Q: What part of the target does this nanobody cover?

A: The target is a DUF4286 family protein from Actinomycetes. The binder lies along a helical stretch and reaches onto a neighbouring strand, a surface that mixes small hydrophobic side chains with charged ones. All structures and outcomes here are computed; none is measured.

Q: Here is the target: MVDMFTYTVIADFADDQAREDYLTWMRDGHTAKVIELGAAVSGQVARLDDGRVESRYIFPDRATFTAYESGPAIELRAEGARFTVAGKVTLTRHTGEIVFDG

And the starting nanobody, numbered sequentially along the chain: EVQLVESGGGLVQPGGSLRLSCAASGRTDSIIIEAWFRQAPGQEREFVAGILLKSGSTLYADSVRGRFTNSRDNSKNTLYLQMNSLRAEDTAVYYCAALAPRPGPSGFPELNIAYWGQGTLVTVSS

Folding the sequences together gives this model.
């Protein structure tokens, strides 16, 4: 994964039902769409010990992520708006270069 | 720029119905979501309903689900909110809003409210 690019989304929730609904939506197609439309190498979703949800994607390089981010990501975020517009889910996003494998 | 003009507010009895309209004009090509918000006296504005312009999918706050219907006439560039089974707690100024991509805190595009209407008052009172 060295020289690849990581993209992480952290979701925080107003309540447990919002988390369950979000996870169902992610499992039922959203994660797969990010991988397919973004040409990501992989993606995984984890429940963090504090109750937040982490979605972590690996992209081949920054250029591939940038193409995803400036194009398909806009529509995918619109599809997720039912969670964020109503304030039930708060998202933060992080990116970085993968500098070594352990 | 985008202008949003609401209409259809008024006084109605509990259990009654109203239909609000929001006519959009100007450069609307960047708008992703059109939405209704409301603000009761002494309260913050709260989300009521929204519609994704590309898919037509609708979004509702839990407090109005099953009672309010959000819809759009694309030929008139007009958003509607049909409000049924109105209650005293629905009394508020109702605002139309348009959400567009804008840079977020981490630099990524986030959907934020780019335009507001002036509001239309709905009063539910016996």

The first variant changes the binder at I33L in CDR1, and L52V and T58P in CDR2. I33 grazes target A81, L52 rests on target A78, and T58 has no lasting contact. Might it be expected to bind more poorly?

A: No, it should bind better, and it becomes the running best. V52 meets target E75 as well as A78, L33 brushes A78 and A81, and P58 makes no stable contact. Binder S55 gains a hydrogen bond to E75. The loops may fit the helix more closely, but no single change can take the credit.

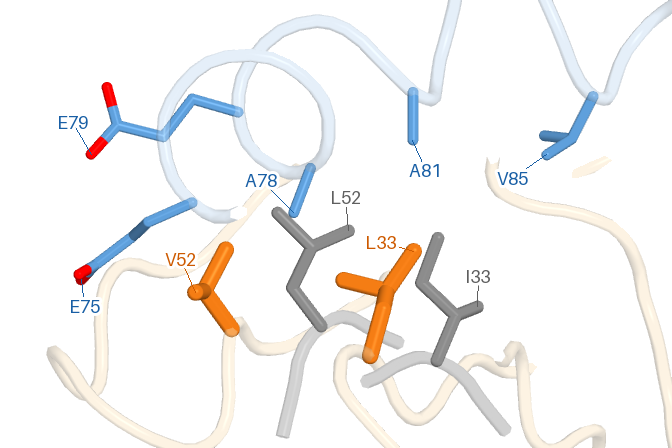
L52V and I33L near target E75, A78 and A81, with old side chains gray, new ones orange and target residues blue. Dashes in these pictures mark polar contacts in a single prediction; the text counts only contacts that most of the models share.

Q: Binder L111, in CDR3, sits against target A78. Were the binder to carry L111I, how would it fare against the running best?

A: Likely far better, so the change is kept. I111 contacts target R77, A78 and A81, while binder L33 settles against A78 and I113 against V85. Isoleucine branches nearer the backbone than leucine, which probably suits the shallow surface formed by the alanines.

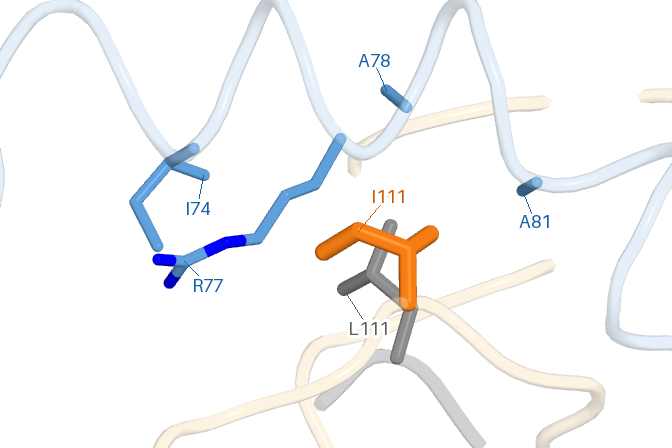
L111I beside target I74, R77, A78 and A81.

Q: Now I111M, replacing that isoleucine against target R77, A78 and A81. Is it worse at binding than the running best?

A: Yes, it is predicted to be far worse. Methionine retains only R77, and binder P109 loses its backbone hydrogen bond to that arginine. A long, flexible chain seems a poor substitute for a compact one here.

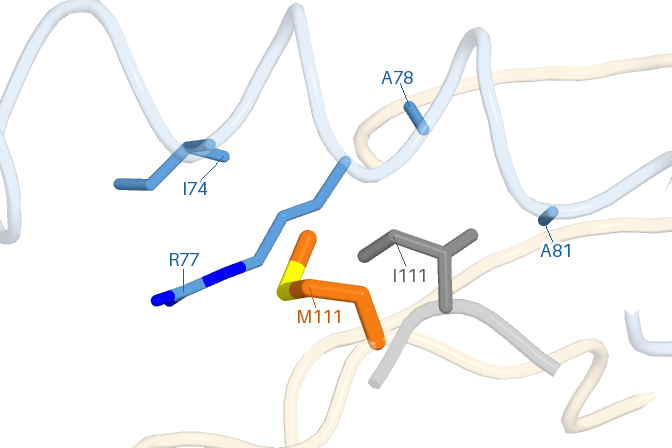
I111M beside target I74, R77, A78 and A81.

Q: Binder S55, in CDR2, only skims target E75 in the running best. I'm deciding whether to order S55Q. Does it bind better or worse?

A: Worse; predicted binding drops sharply. The variant has no reliable placement on the target, so contacts cannot explain the result. Possibly the loop needs a small residue here.

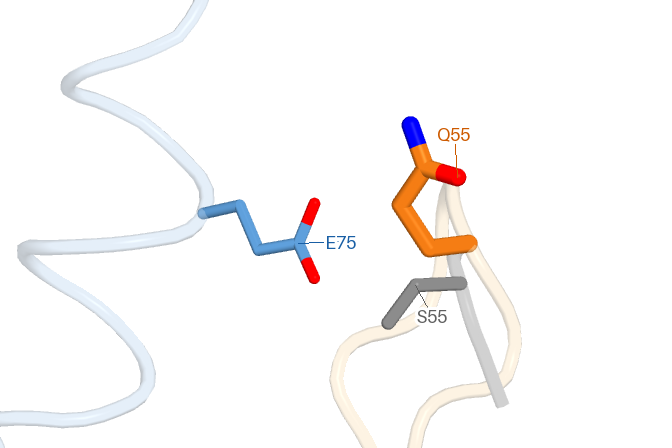
S55Q near target E75.

Q: Binder I113, in CDR3, leans on target V85. Judge I113V: does binding drop?

A: No, it is expected to hold steady. Valine still reaches V85, and binder P109 picks up target I74. The extra carbon appears dispensable, but with no clear gain the running best keeps I113.

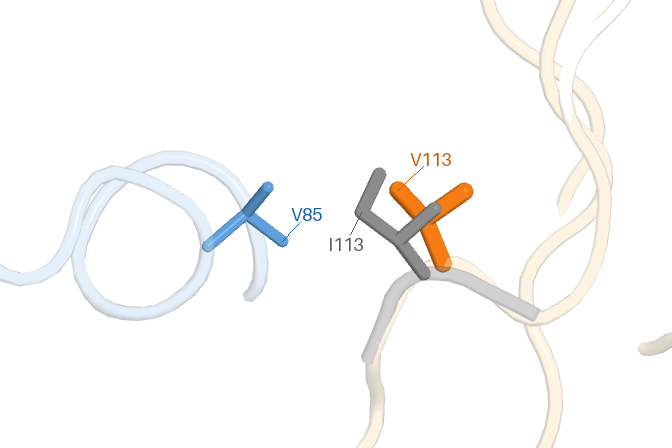
I113V next to target V85.

Q: Might I113F, at that same contact with target V85, be expected to bind more poorly?

A: Yes, much poorer binding is expected, and no dependable binding arrangement emerges. Since isoleucine and valine both serve, the ring may simply be too bulky.

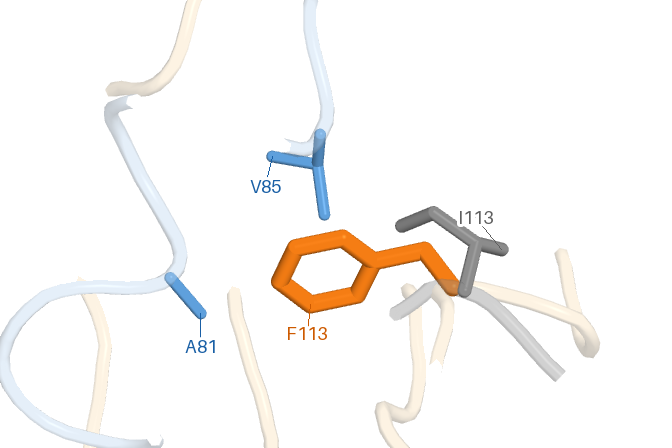
I113F overlaid on the earlier design's pose, near target A81 and V85.

Q: Binder S55 skims target E75, L59 in CDR2 touches E79, and I111 meets R77, A78 and A81. How would a variant with S55I, L59P and I111L fare?

A: Likely far worse than the running best, with its position on the target uncertain. I111L undoes an earlier gain, isoleucine enlarges position 55, and proline could distort the backbone at 59, but their effects cannot be separated.

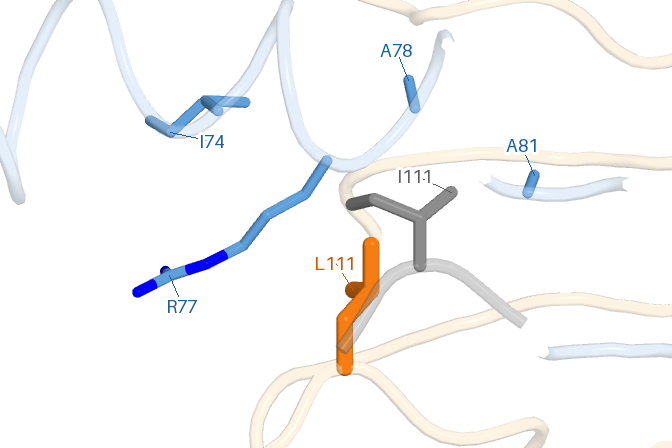
I111L beside target I74, R77, A78 and A81.

Q: Binder P109, in CDR3, hydrogen-bonds to target R77 through its backbone. Is P109F worse at binding than the running best?

A: No, it is predicted to be better, and it becomes the running best. F109 keeps the hydrogen bond and lays its ring against target E69, A73, I74 and R77, though binder S106 loses some packing with R93. The ring probably covers nonpolar surface that proline leaves open, including the carbon stems of the charged residues.

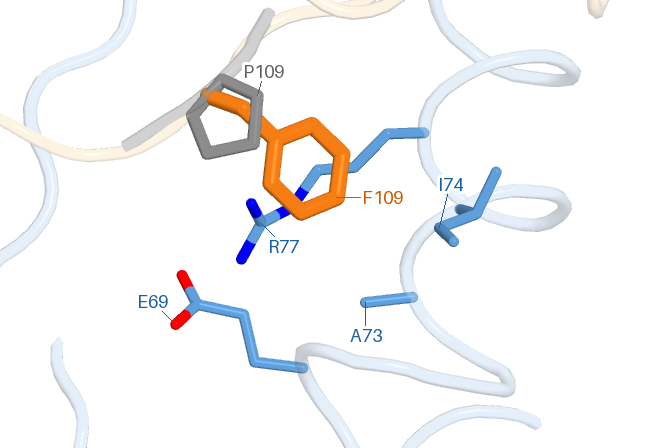
P109F among target E69, A73, I74 and R77.

Q: Next door, binder F108 nestles among target F65, E69, R93 and T95. Would an order for F108L get me better or worse binding?

A: Much worse, by prediction. Leucine gains target Y7 but loses T95. Binder E110 loses its salt bridge to R93, and K54 its contact with E75. New hydrogen bonds, from binder S55 to E75 and the F109 backbone to E69, do not compensate. The broad ring may be needed to seat CDR3 between helix and strand.

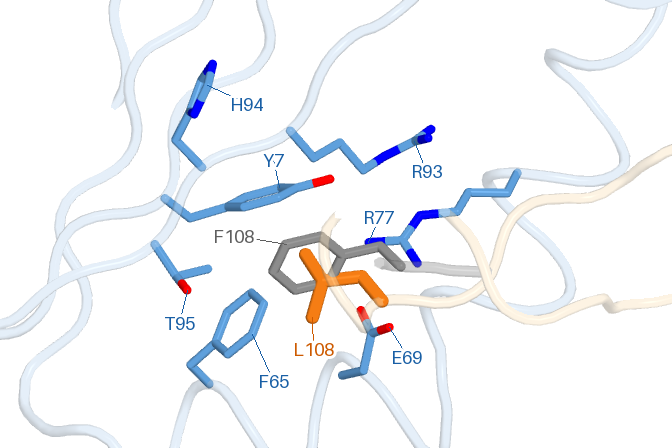
F108L among target Y7, F65, E69, R93 and T95.

Q: Binder L33 brushes target A78 and A81, E110 in CDR3 pairs with R93, and I111 meets R77, A78 and A81. Judge L33F, E110G and I111M together: does binding drop?

A: Yes, it is predicted to drop steeply, with no trustworthy model of the complex. I111M is already unfavorable alone, and glycine cannot form the salt bridge. What L33F contributes is unknown.

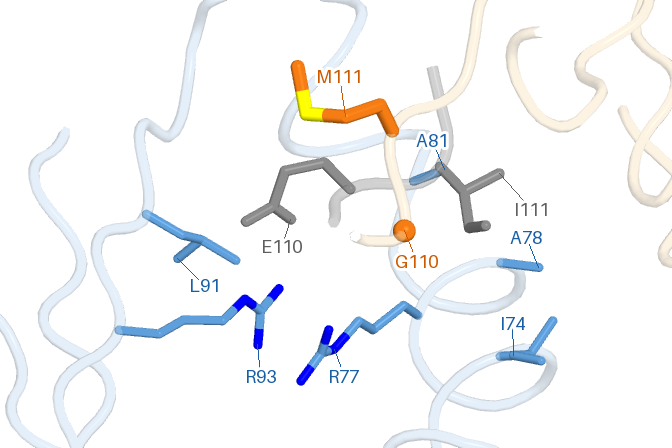
I111M and E110G overlaid on the earlier design's pose, near target R77, A78, A81 and R93.

Q: Binder I32, in CDR1, lies against target I74. Might I32V be expected to bind more poorly?

A: No, binding should be similar. Valine preserves the I74 contact, suggesting that either branched side chain is enough. The running best keeps I32.

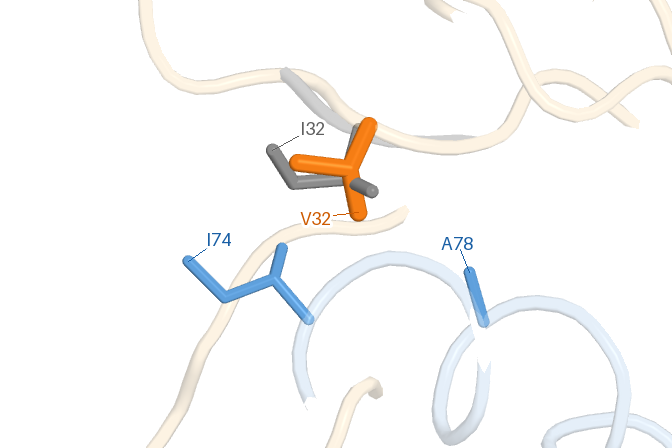
I32V near target I74 and A78.

Q: Binder D29, also in CDR1, makes no persistent contact with the target. How would D29F fare?

A: Likely on par with the running best, and it is not carried forward. Phenylalanine finds no partner either, presumably because the position lies outside the interface.

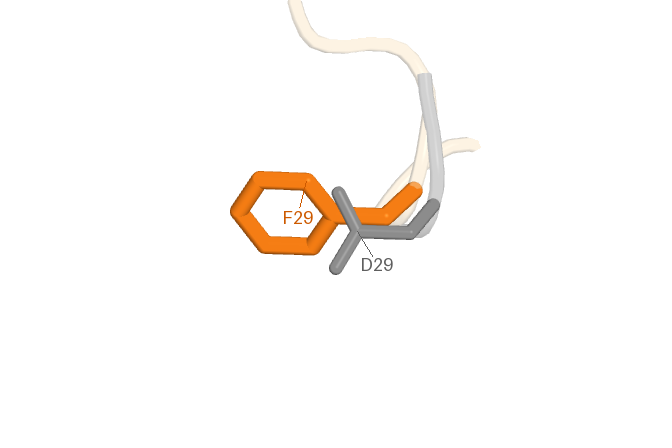
D29F, with no target residue close enough to be drawn.

Q: Binder L99, in CDR3, lightly touches target A81 and V85. Is L99F worse at binding?

A: Yes, far worse in the prediction. The ring presses on V85, but binder I32 shifts from target I74 to A78, and F109 loses E69 and A73. The added bulk seems to gain local contact by displacing the binder along the helix.

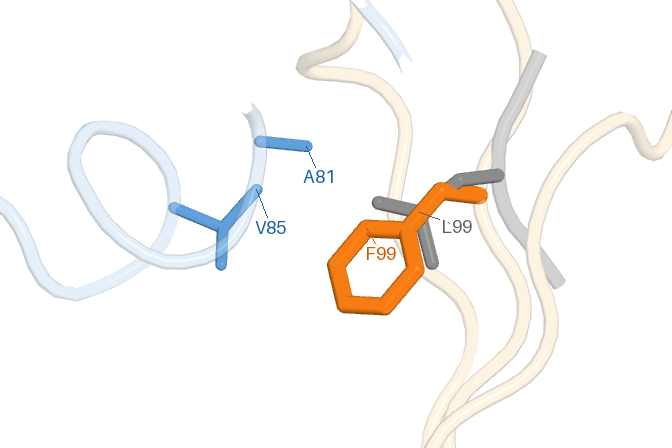
L99F near target A81 and V85.

Q: I'm weighing an order for I111F, again replacing the isoleucine on target R77, A78 and A81. Better or worse?

A: Worse; predicted binding falls a long way. F111 contacts target I74 and R77 but leaves both alanines. Binder I32 loses I74, and the salt bridge from E110 to R93 breaks. Binder S55, L99 and F108 gain contacts with target E75, V85 and Y7 respectively, to no avail. Like leucine and methionine, phenylalanine apparently cannot match isoleucine's fit.

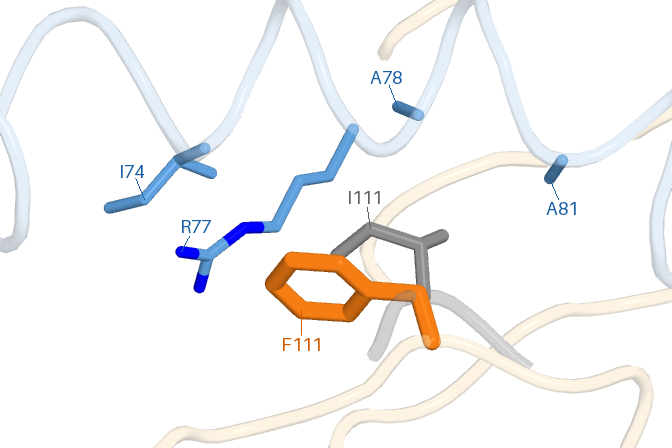
I111F beside target I74, R77, A78 and A81.

Q: Binder F109 covers target E69, A73, I74 and R77, with a backbone hydrogen bond to R77. Judge F109I: does binding drop?

A: Yes, a drop is expected. I109 makes backbone hydrogen bonds to E69 and R77, but the side-chain packing is gone. Binder F108 loses E69 and E110 its salt bridge, while I32 gains target A78. Neither isoleucine nor proline covers this patch, which suggests that the ring's breadth matters.

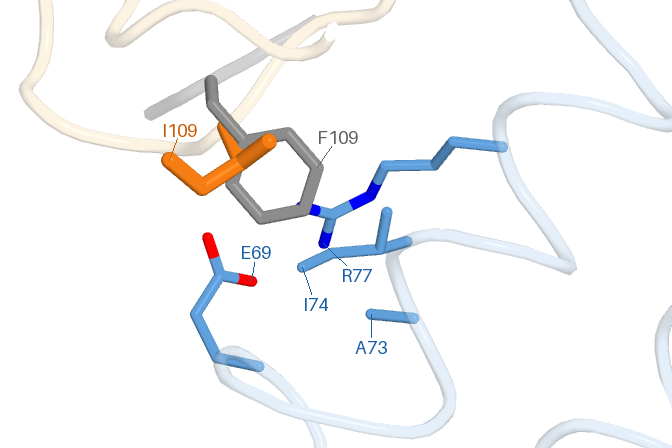
F109I among target E69, A73, I74 and R77.

Q: Binder E110 forms the salt bridge with target R93. Might E110M be expected to bind more poorly?

A: Yes, it should bind much more poorly. Methionine holds no consistent contact, binder F109 loses target E69 and A73, and K54 loses E75. A new salt bridge between binder E44 and target K88 does not make up for it. The charge pair with R93 probably helps hold CDR3 in place.

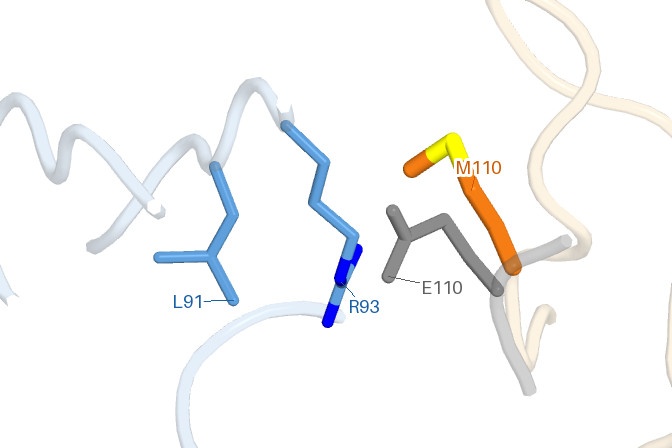
E110M near target L91 and R93.

Q: Binder L33 just brushes target A78 and A81. Were the binder to carry L33D, how would it fare?

A: Likely far worse than the running best. Aspartate does contact A78, as does binder I32, but framework F47 moves from target R82 to V85 and A86, and binder L59 loses E79. Putting a charge against alanines probably costs water contacts without offering a partner in return.

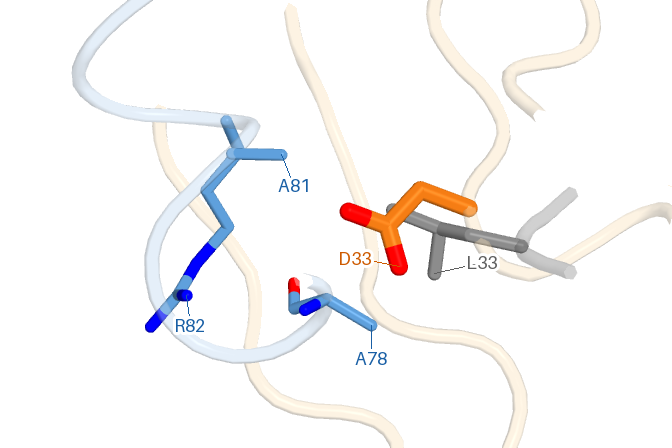
L33D near target A78, A81 and R82.

Q: Which design is best overall?

A: The one carrying I33L, L52V, T58P, L111I and P109F. It is predicted to bind far better than the start, with a confidently modelled interface.

Its sequence: EVQLVESGGGLVQPGGSLRLSCAASGRTDSIILEAWFRQAPGQEREFVAGIVLKSGSPLYADSVRGRFTNSRDNSKNTLYLQMNSLRAEDTAVYYCAALAPRPGPSGFFEINIAYWGQGTLVTVSS

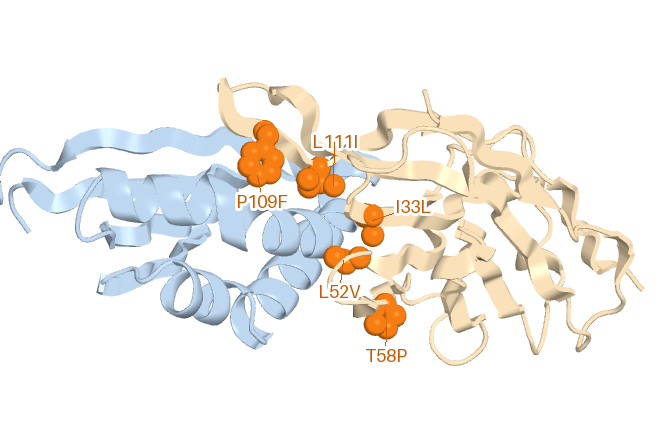
The whole final complex, with the target pale blue, the binder pale orange and side chains that differ from the start as orange spheres.

Q: What does this target want from a binder?

A: The predictions favor an interface carried by binder positions 108 to 111. They favor phenylalanine at 108, between target F65 and the strand bearing R93 and T95, and another at 109, across E69, A73, I74 and R77. Position 110 does best with glutamate facing target R93, and 111 with isoleucine over R77, A78 and A81.

Around that core, modest hydrophobic side chains suit the helix: isoleucine or valine at binder 32 and 113, and leucine at 99. L33, V52 and P58 are supported only as a group. Binder D62 and R65 sit near like charges, target D21 and R82, but no variant tests whether that matters.

The predictions argue against rings at binder 99, 111 and 113, leucine or methionine at 111, glutamine at 55 and aspartate at 33. They also argue against giving up either ring at 108 and 109, or the charge at 110.